# A helical minibinder against a bacterial metal-binding protein

The starting design is a 79-residue minibinder that rests its second and third helices against a bacterial metal-binding protein.

Target sequence: MSSIHGHEVLQMMLASEEPWTLSSLEAAIHRRFGAEARFHTCSAENLSAAELVAFLEKKGKFIAKEEGFTTAENKICRH

Starting design: SEEEKRQNRILERYRKELIKIFDKKLKEARKNGSKTLEQILDEIEDIMDHMTYHEKVPPKYYIKFFKKLVKELRRRGNQ

Predicted complex (target, then binder):
Amino acid sequence: MSSIHGHEVLQMMLASEEPWTLSSLEAAIHRRFGAEARFHTCSAENLSAAELVAFLEKKGKFIAKEEGFTTAENKICRH
Amino acid sequence: SEEEKRQNRILERYRKELIKIFDKKLKEARKNGSKTLEQILDEIEDIMDHMTYHEKVPPKYYIKFFKKLVKELRRRGNQ
């Protein structure tokens, strides 16, 4: 089973206009990629959905809102 | 294998480009004090993540390579 790049999750978040919670994001990841999916980034591999979300949060990819969080293109690749 | 060789050529191109970007950012940061070394490395990691996603390089070819590169860049920036 091929590992899914974490960028695909960020693209999924961008495609939706609604704010996310950790719960709703993990549910959406499971729905989109499957409950058994594994994820990787340029520096981490064999991540669960929960581990990937924690990694992305630590990397500052999320923008806090009153009722959750979003992401933005400038957070995905900062120059 | 031939696939392995092709992927290594792609990775070497990334290495050269990333070192060039790093050196430019470091030079600018030293001139104006605008960014810390860790902020520069974080930006490099974002670029690596973007590059690996768009090139669709399988993680088995790049994870160790880029981890070593980040260690080298950190050492280079501390000199």
């Amino acid at each position: 089973m091929s590992s899914i790049h974490g960028h695909e999750v960020l693209q999924m978040m961008l495609a939706s206009e609604e704010p996310w919670t950790l719960s709703s994001l993990e549910a959406a990841i499971h729905r989109r990629f499957g409950a058994e999916a594994r994820f990787h980034t340029c520096s981490a591999e064999n991540l669960s959905a929960a581990e990937l979300v924690a990694f992305l949060e630590k990397k500052g990819k999320f923008i806090a809102k009153e009722e959750g969080f979003t992401t933005a293109e400038n957070k995905i690749c900062r120059h | 294998s031939e696939e392995e060789k092709r992927q290594n050529r792609i990775l070497e191109r990334y290495r050269k480009e990333l070192i060039k970007i790093f050196d430019k950012k470091l030079k600018e940061a030293r001139k104006n004090g605008s960014k810390t070394l860790e902020q520069i490395l974080d930006e490099i990691e974002d670029i690596m993540d973007h590059m690996t996603y768009h090139e669709k390089v399988p993680p088995k070819y790049y994870i160790k390579f880029f981890k070593k590169l980040v260690k080298e860049l950190r050492r280079r920036g501390n000199q």

On binder helix 2, Asp42, Glu45 and Asp46 form salt bridges with a basic patch made of the target's Lys59, Lys61 and Arg78. Further along, Asp49 hydrogen-bonds to target His5 and the backbone of target Cys42. Helix 3 covers the target loop from His40 to Ala44. The structures and binding outcomes here are all computed, and none comes from a measurement.

## The polar face of helix 2

The first design swaps Glu45 to Lys and Asp49 to Lys, which hurts predicted binding badly. The model cannot place this binder with confidence. Glu45 pairs with target Lys59 in the starting design and Asp49 bonds to target His5 and Cys42, so reversing both charges probably trades attraction for repulsion and breaks those bonds. The starting design remains the parent sequence, the best so far and the base for further swaps.

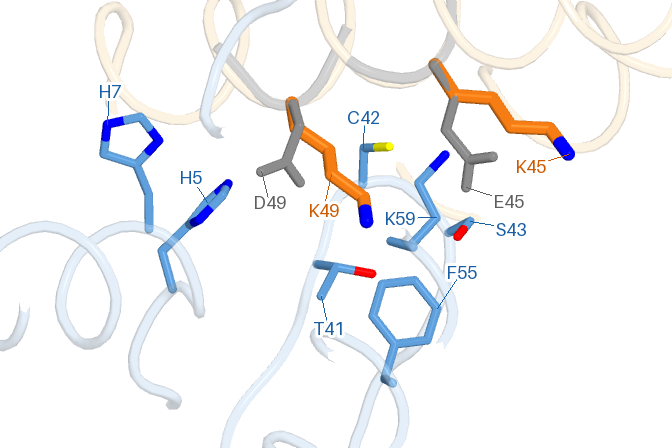
Glu45 to Lys and Asp49 to Lys are laid onto the earlier pose near target His5, Cys42 and Lys59, with old side chains gray, new ones orange and target residues blue. In every panel, a dashed line is a polar contact in that particular model; the text follows the consensus of the predictions, so the two can differ.

Relative to the parent sequence, His50 to Asn makes the predicted interaction stronger. His50 lies against target Cys77; asparagine keeps that contact and also meets target His7, while binder Glu45 settles against target Lys59. The compact amide may simply fit this spot better than the ring. This design becomes the parent sequence.

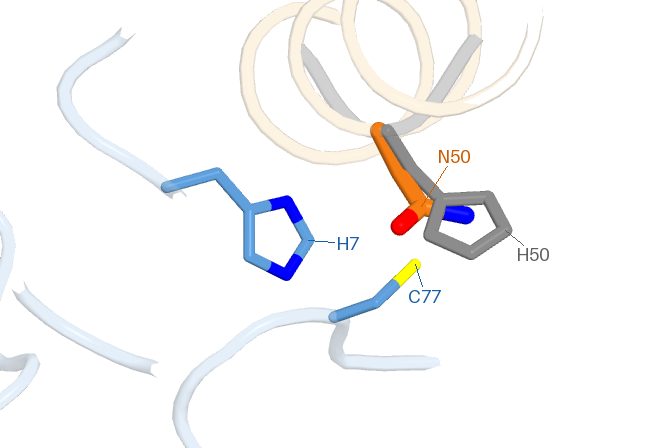
His50 to Asn is shown with target His7 and Cys77.

## Around the target's Cys42 loop

According to the structural model, swapping Asp42 to Ser and Ile63 to Met decreases binding. Serine hydrogen-bonds to target Lys59 but gives up the salt bridges to target Lys59 and Arg78. Methionine spreads across target Cys42 to Glu45, where isoleucine meets only target Glu45. The wider contact may not repay the lost charge, and neither swap is kept.

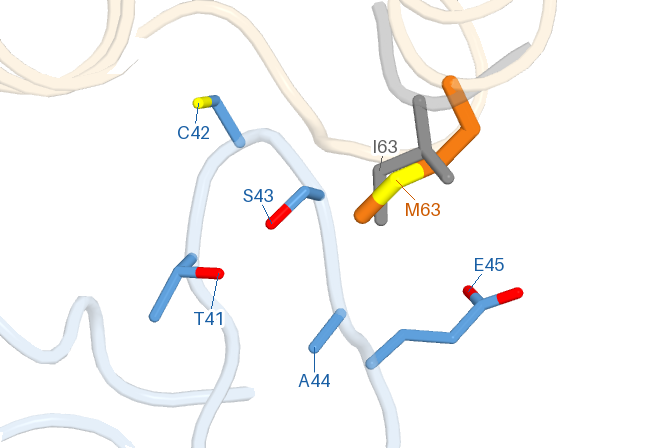
Ile63 to Met is shown beside the target loop from Thr41 to Glu45.

Modelled in complex with the target, the design with Leu18 to Ile and Met48 to Phe is seemingly a stronger binder. Position 18, on helix 1, has no lasting target contact either way. Phenylalanine rests on target Cys42 as methionine does, and its rigid ring may seat helix 2 differently. Binder Ile47 now reaches target Cys77, and Asp49 and Asn50 gain hydrogen bonds to target His5 and His7, although both salt bridges to target Arg78 go. Both swaps join the parent sequence, with their separate shares unknown.

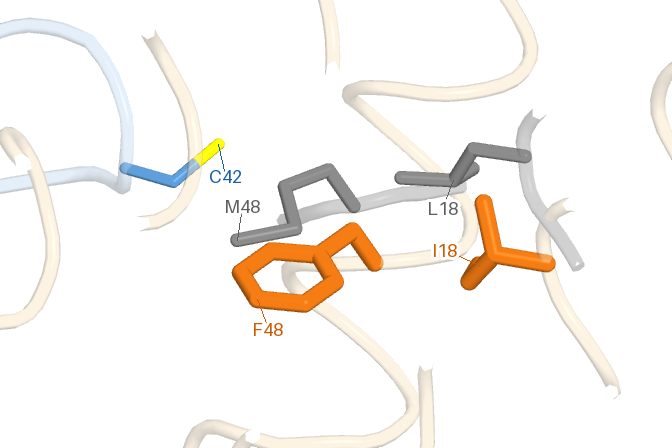
Met48 to Phe and Leu18 to Ile are shown with target Cys42.

Pro59 to Ala with Tyr62 to His is predicted to be an affinity-reducing change. Proline touches target Ser3 and His40, and alanine keeps only the latter. Tyrosine hydrogen-bonds to target His5 and lies across target His40, Thr41 and Cys42, a surface that histidine only grazes. Both replacements seem too small to cover this patch, and the parent sequence stands.

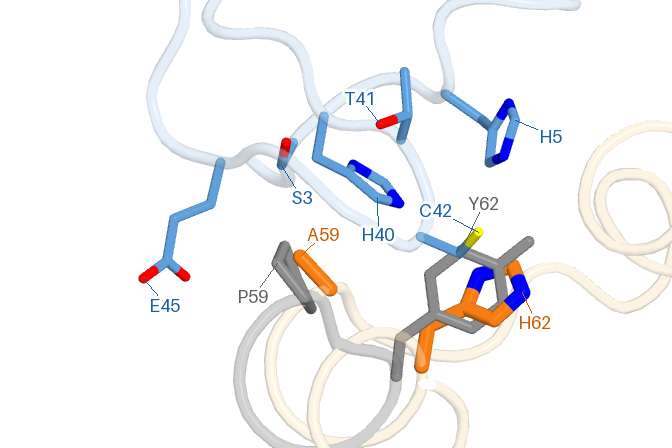
Pro59 to Ala and Tyr62 to His are shown near target Ser3, His5, His40 and Cys42.

When introduced into this binder, Tyr62 to Val and Ile63 to Leu impair modelled binding. Valine retains only target Cys42 among tyrosine's partners and has no hydroxyl to offer target His5. Leucine stays on target Ser43 to Glu45 but loses isoleucine's contact with Cys42 in that loop. Binder Asp42 regains its bridge to target Arg78, apparently too little to offset the thinner packing. The pair is dropped.

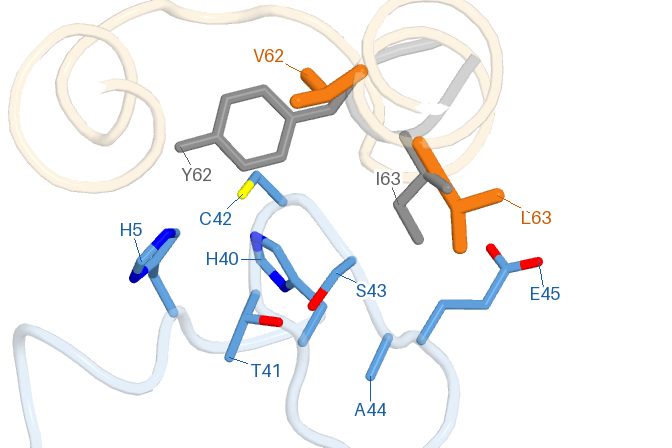
Tyr62 to Val and Ile63 to Leu are shown with target His5 and the loop from His40 to Glu45.

Binding is next computed for Asp42 to Glu with Phe66 to Ile, which hurts it severely. No reliable pose emerges. In the parent sequence, Asp42 pairs with target Lys59 and Phe66 leans on target Cys42. Since the charge is preserved, the cause may be the longer acid, the missing ring or both. Neither swap is kept.

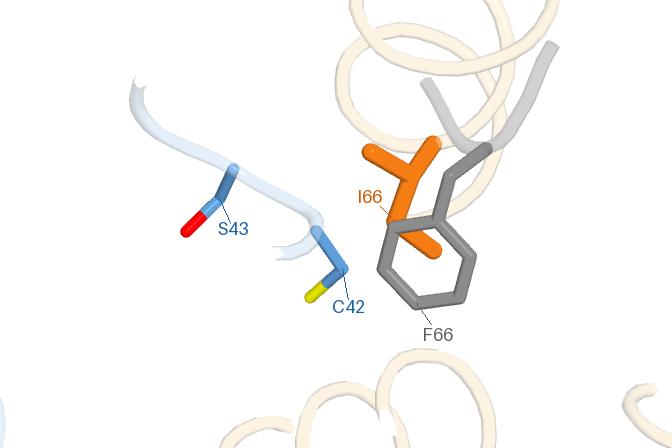
Phe66 to Ile is shown with target Cys42 and Ser43.

## Near the two ends of the target chain

Compared with the parent sequence, Lys25 to Tyr makes the predicted interaction much weaker. Either side chain at this helix 1 position only brushes target His79. Elsewhere, binder Asn50 loses its hydrogen bond to target His7 and binder Lys56 its salt bridge to target Glu8, while other contacts form. The local contacts do not explain so large a drop. Lys25 stays.

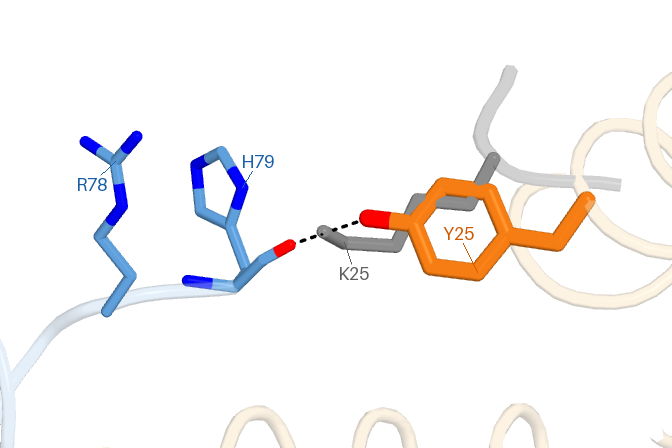
Lys25 to Tyr is shown near target Arg78 and His79.

In the structural model, swapping Asp49 to Gln and Tyr53 to Gln sharply decreases binding. The binder's placement becomes uncertain. In the parent sequence, Asp49 links target His5 to the target's Cys42 backbone, and Tyr53 covers target His5, His7 and Glu8. Flexible glutamines probably reproduce neither the short acid's geometry nor the ring's flat surface, and the design is set aside.

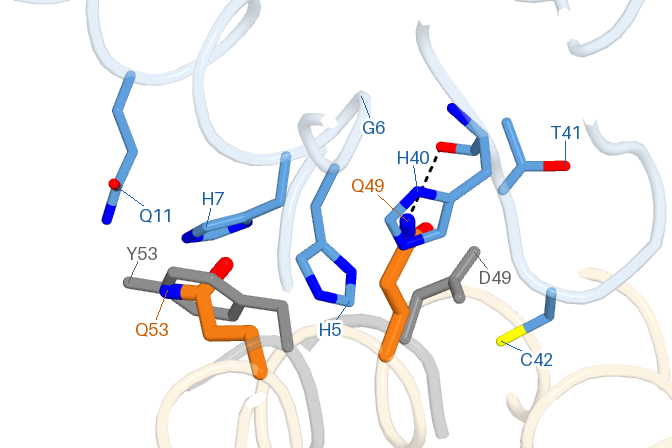
Asp49 to Gln and Tyr53 to Gln are shown with target His5, His7 and Cys42.

With Asp42 to His and Tyr62 to Ile, the modelled binder appears far weaker. It finds no dependable position on the target. Histidine lacks the negative charge that pairs with target Lys59, and isoleucine cannot supply tyrosine's hydrogen bond to target His5. Two separate anchors are probably weakened at once. The parent sequence is unchanged.

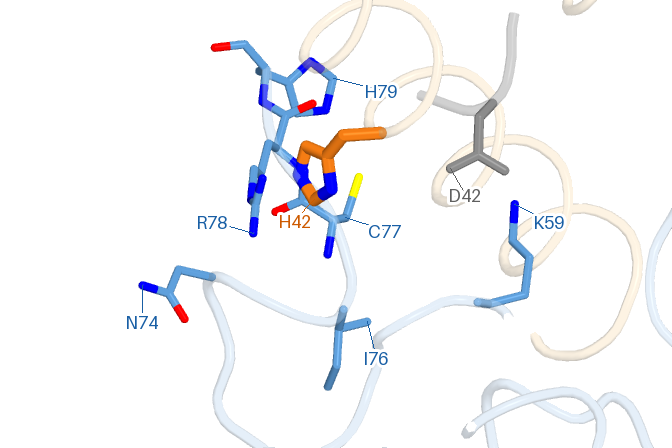
Asp42 to His is laid onto the earlier pose near target Lys59, Cys77 and Arg78.

Ile47 to Val with Phe48 to Met is expected to reduce affinity greatly. Isoleucine touches target Cys77 and His79, whereas valine, one carbon smaller, holds no regular contact. Methionine still meets target Cys42, but the surrounding hydrogen bonds rearrange, and the one from binder Glu45 to target Ser43 is lost. The bulkier pair may hold helix 2 in register, and it is retained.

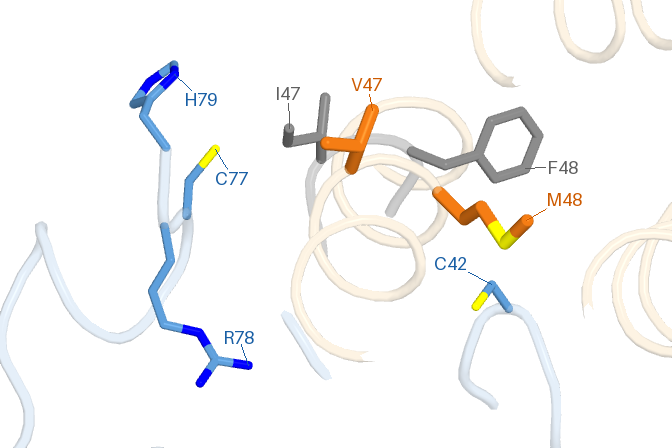
Ile47 to Val and Phe48 to Met are shown with target Cys42, Cys77 and His79.

## Helix 2 and position 63 of helix 3

Introduced together, Asp46 to Tyr and Ile63 to Leu severely impair predicted binding. The model gives no trustworthy complex. Tyrosine cannot replace the salt bridges from Asp46 to target Lys59 and Lys61, and leucine changes the shape that faces the target's Cys42 loop. Leucine also appears in an earlier design that keeps its pose, which casts suspicion on the lost acid without isolating it. Both swaps are discarded.

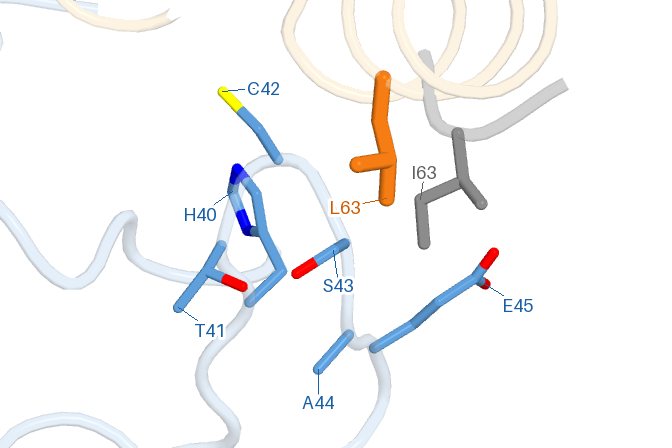
Ile63 to Leu is shown beside target residues His40 to Glu45.

Evaluating binder Glu45 to Trp with Ile63 to Ala gives a large loss in computed binding. The pose is again unresolved. In the parent sequence, Glu45 touches target Cys42, hydrogen-bonds to target Ser43 and pairs with target Lys59. A bulky neutral ring probably suits that polar site poorly, while alanine offers the neighbouring target loop little surface. Neither is carried forward.

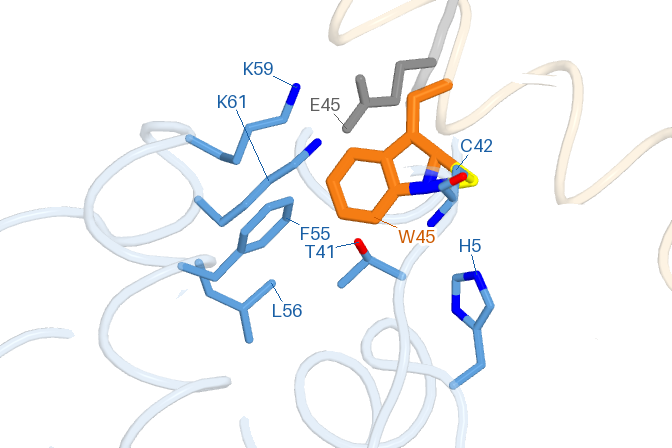
Binder Glu45 to Trp is shown with target Cys42, Phe55, Lys59 and Lys61.

Against the parent sequence, Asn50 to Thr and Ile63 to Asp make the modelled interaction far weaker. No clear binding position is found. Threonine may be too short for asparagine's hydrogen bond to target His7, and aspartate puts a negative charge where isoleucine lies next to target Glu45, which could repel it. The parent sequence stands.

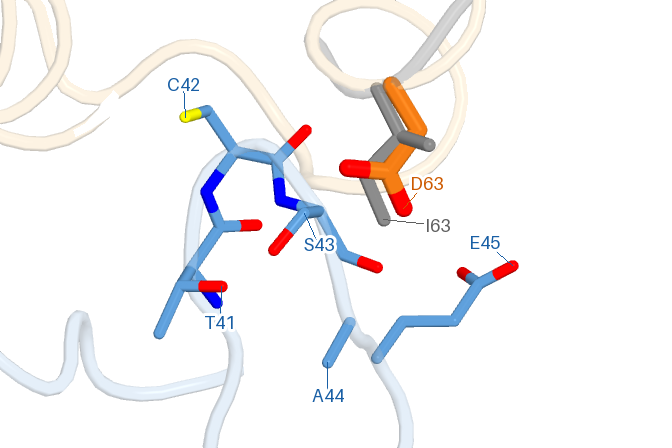
Ile63 to Asp is laid onto the earlier pose beside target residues Thr41 to Glu45.

## Helix 1, behind the interface

According to the model, swapping Glu3 to Tyr and Ile19 to Leu increases binding. Neither binder position touches the target consistently before or after, so the contacts do not explain the gain. An effect on the binder's own fold is possible. Both swaps enter the parent sequence.

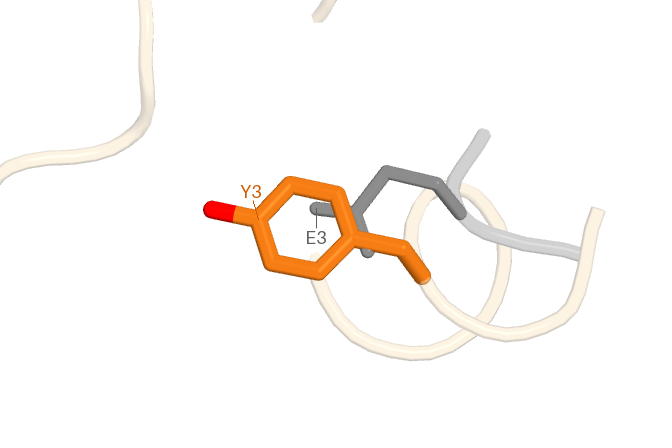
Glu3 to Tyr is shown with no target residue close enough to draw.

## The centre and rim of the interface

The design with binder Glu45 to Asn and Tyr62 to Val is seemingly a weaker binder in the modelled complex. Asparagine keeps the hydrogen bond to target Ser43 but loses the salt bridge to target Lys59 and the contact with target Cys42. Valine again meets only target Cys42. Lost charge and lost aromatic surface probably both matter, and the pair is dropped.

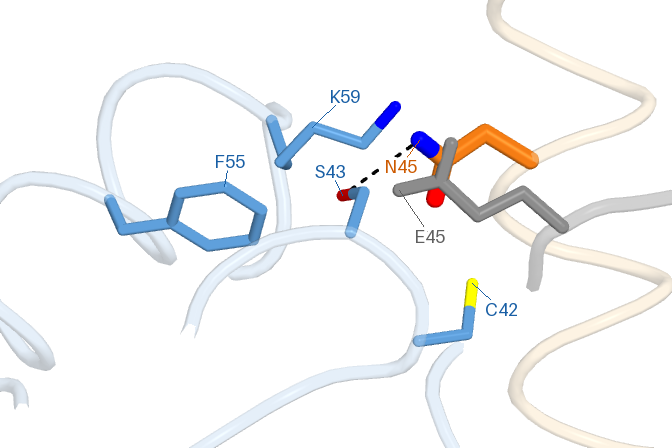
Binder Glu45 to Asn is shown with target Cys42, Ser43 and Lys59.

Ile47 to Tyr with Phe48 to Leu is predicted to be a strongly affinity-reducing change. Position 47 shifts from target Cys77 to target His79, while leucine stays on target Cys42. Binder Asn50 loses its hydrogen bond to target His7, and Asp49 now bonds to target His5 only through backbone. This again suggests that positions 47 and 48 help align their polar neighbours. The parent sequence is retained.

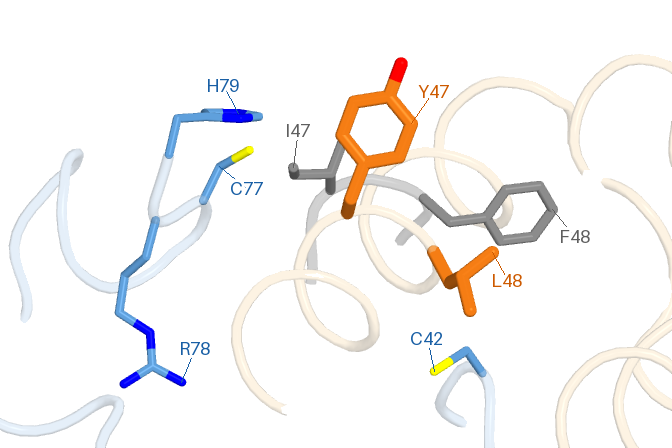
Ile47 to Tyr and Phe48 to Leu are shown with target Cys42, Cys77 and His79.

When placed in this binder, Lys56 to Asn and Ile63 to Tyr impair predicted binding. Lys56, in the loop between helices 2 and 3, forms a salt bridge with target Glu8, whereas the shorter, neutral asparagine finds no lasting partner. Tyrosine touches target Ser43 and Glu45 but gives up isoleucine's contacts with target Cys42 and Ala44. Either loss could contribute, and neither swap is kept.

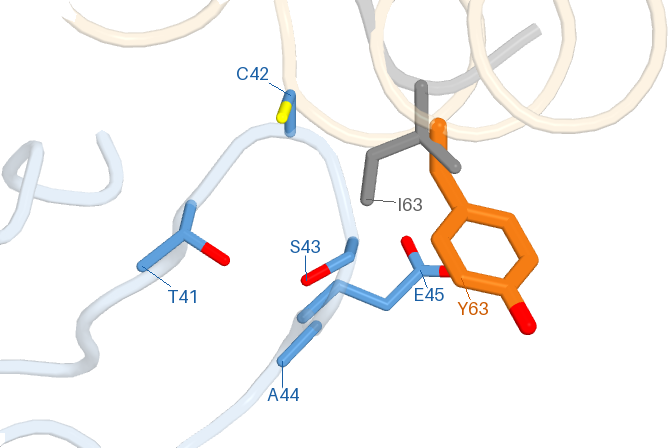
Ile63 to Tyr is shown beside target residues Thr41 to Glu45.

## The whole interface

The best design overall carries Glu3 to Tyr, Leu18 to Ile, Ile19 to Leu, Met48 to Phe and His50 to Asn. It is predicted to bind far better than the starting design, and its interface is modelled with confidence.

Final design: SEYEKRQNRILERYRKEILKIFDKKLKEARKNGSKTLEQILDEIEDIFDNMTYHEKVPPKYYIKFFKKLVKELRRRGNQ

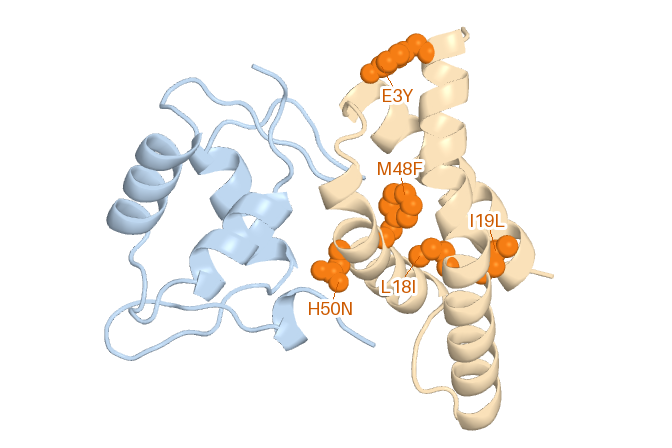
The final complex is shown with the target pale blue, the binder pale orange and the side chains that differ from the start as orange spheres.

The predictions favor an acidic face on binder helix 2: Asp42, Glu45 and Asp46 facing target Lys59 and Lys61, and Asp49 bonding to target His5 and the target's Cys42 backbone. They also favor a small amide at position 50, beside target His7 and Cys77, the only gain traced to a single swap.

Around target Cys42, the preferred binder side chains are aromatic or hydrophobic: Phe48, Ile63, Phe66 and Tyr62, which also hydrogen-bonds to target His5. At the rim, binder Ile47 meets target Cys77, Tyr53 covers target His5 and His7, Lys56 pairs with target Glu8, and Pro59 rests on target His40.

The models disfavor designs that neutralize or reverse the acids, shrink the aromatic residues, or replace Ile47 or Ile63, although this evidence comes from paired swaps. Tyrosine at binder position 25 is disfavored on its own, so even positions that hardly reach the target deserve care.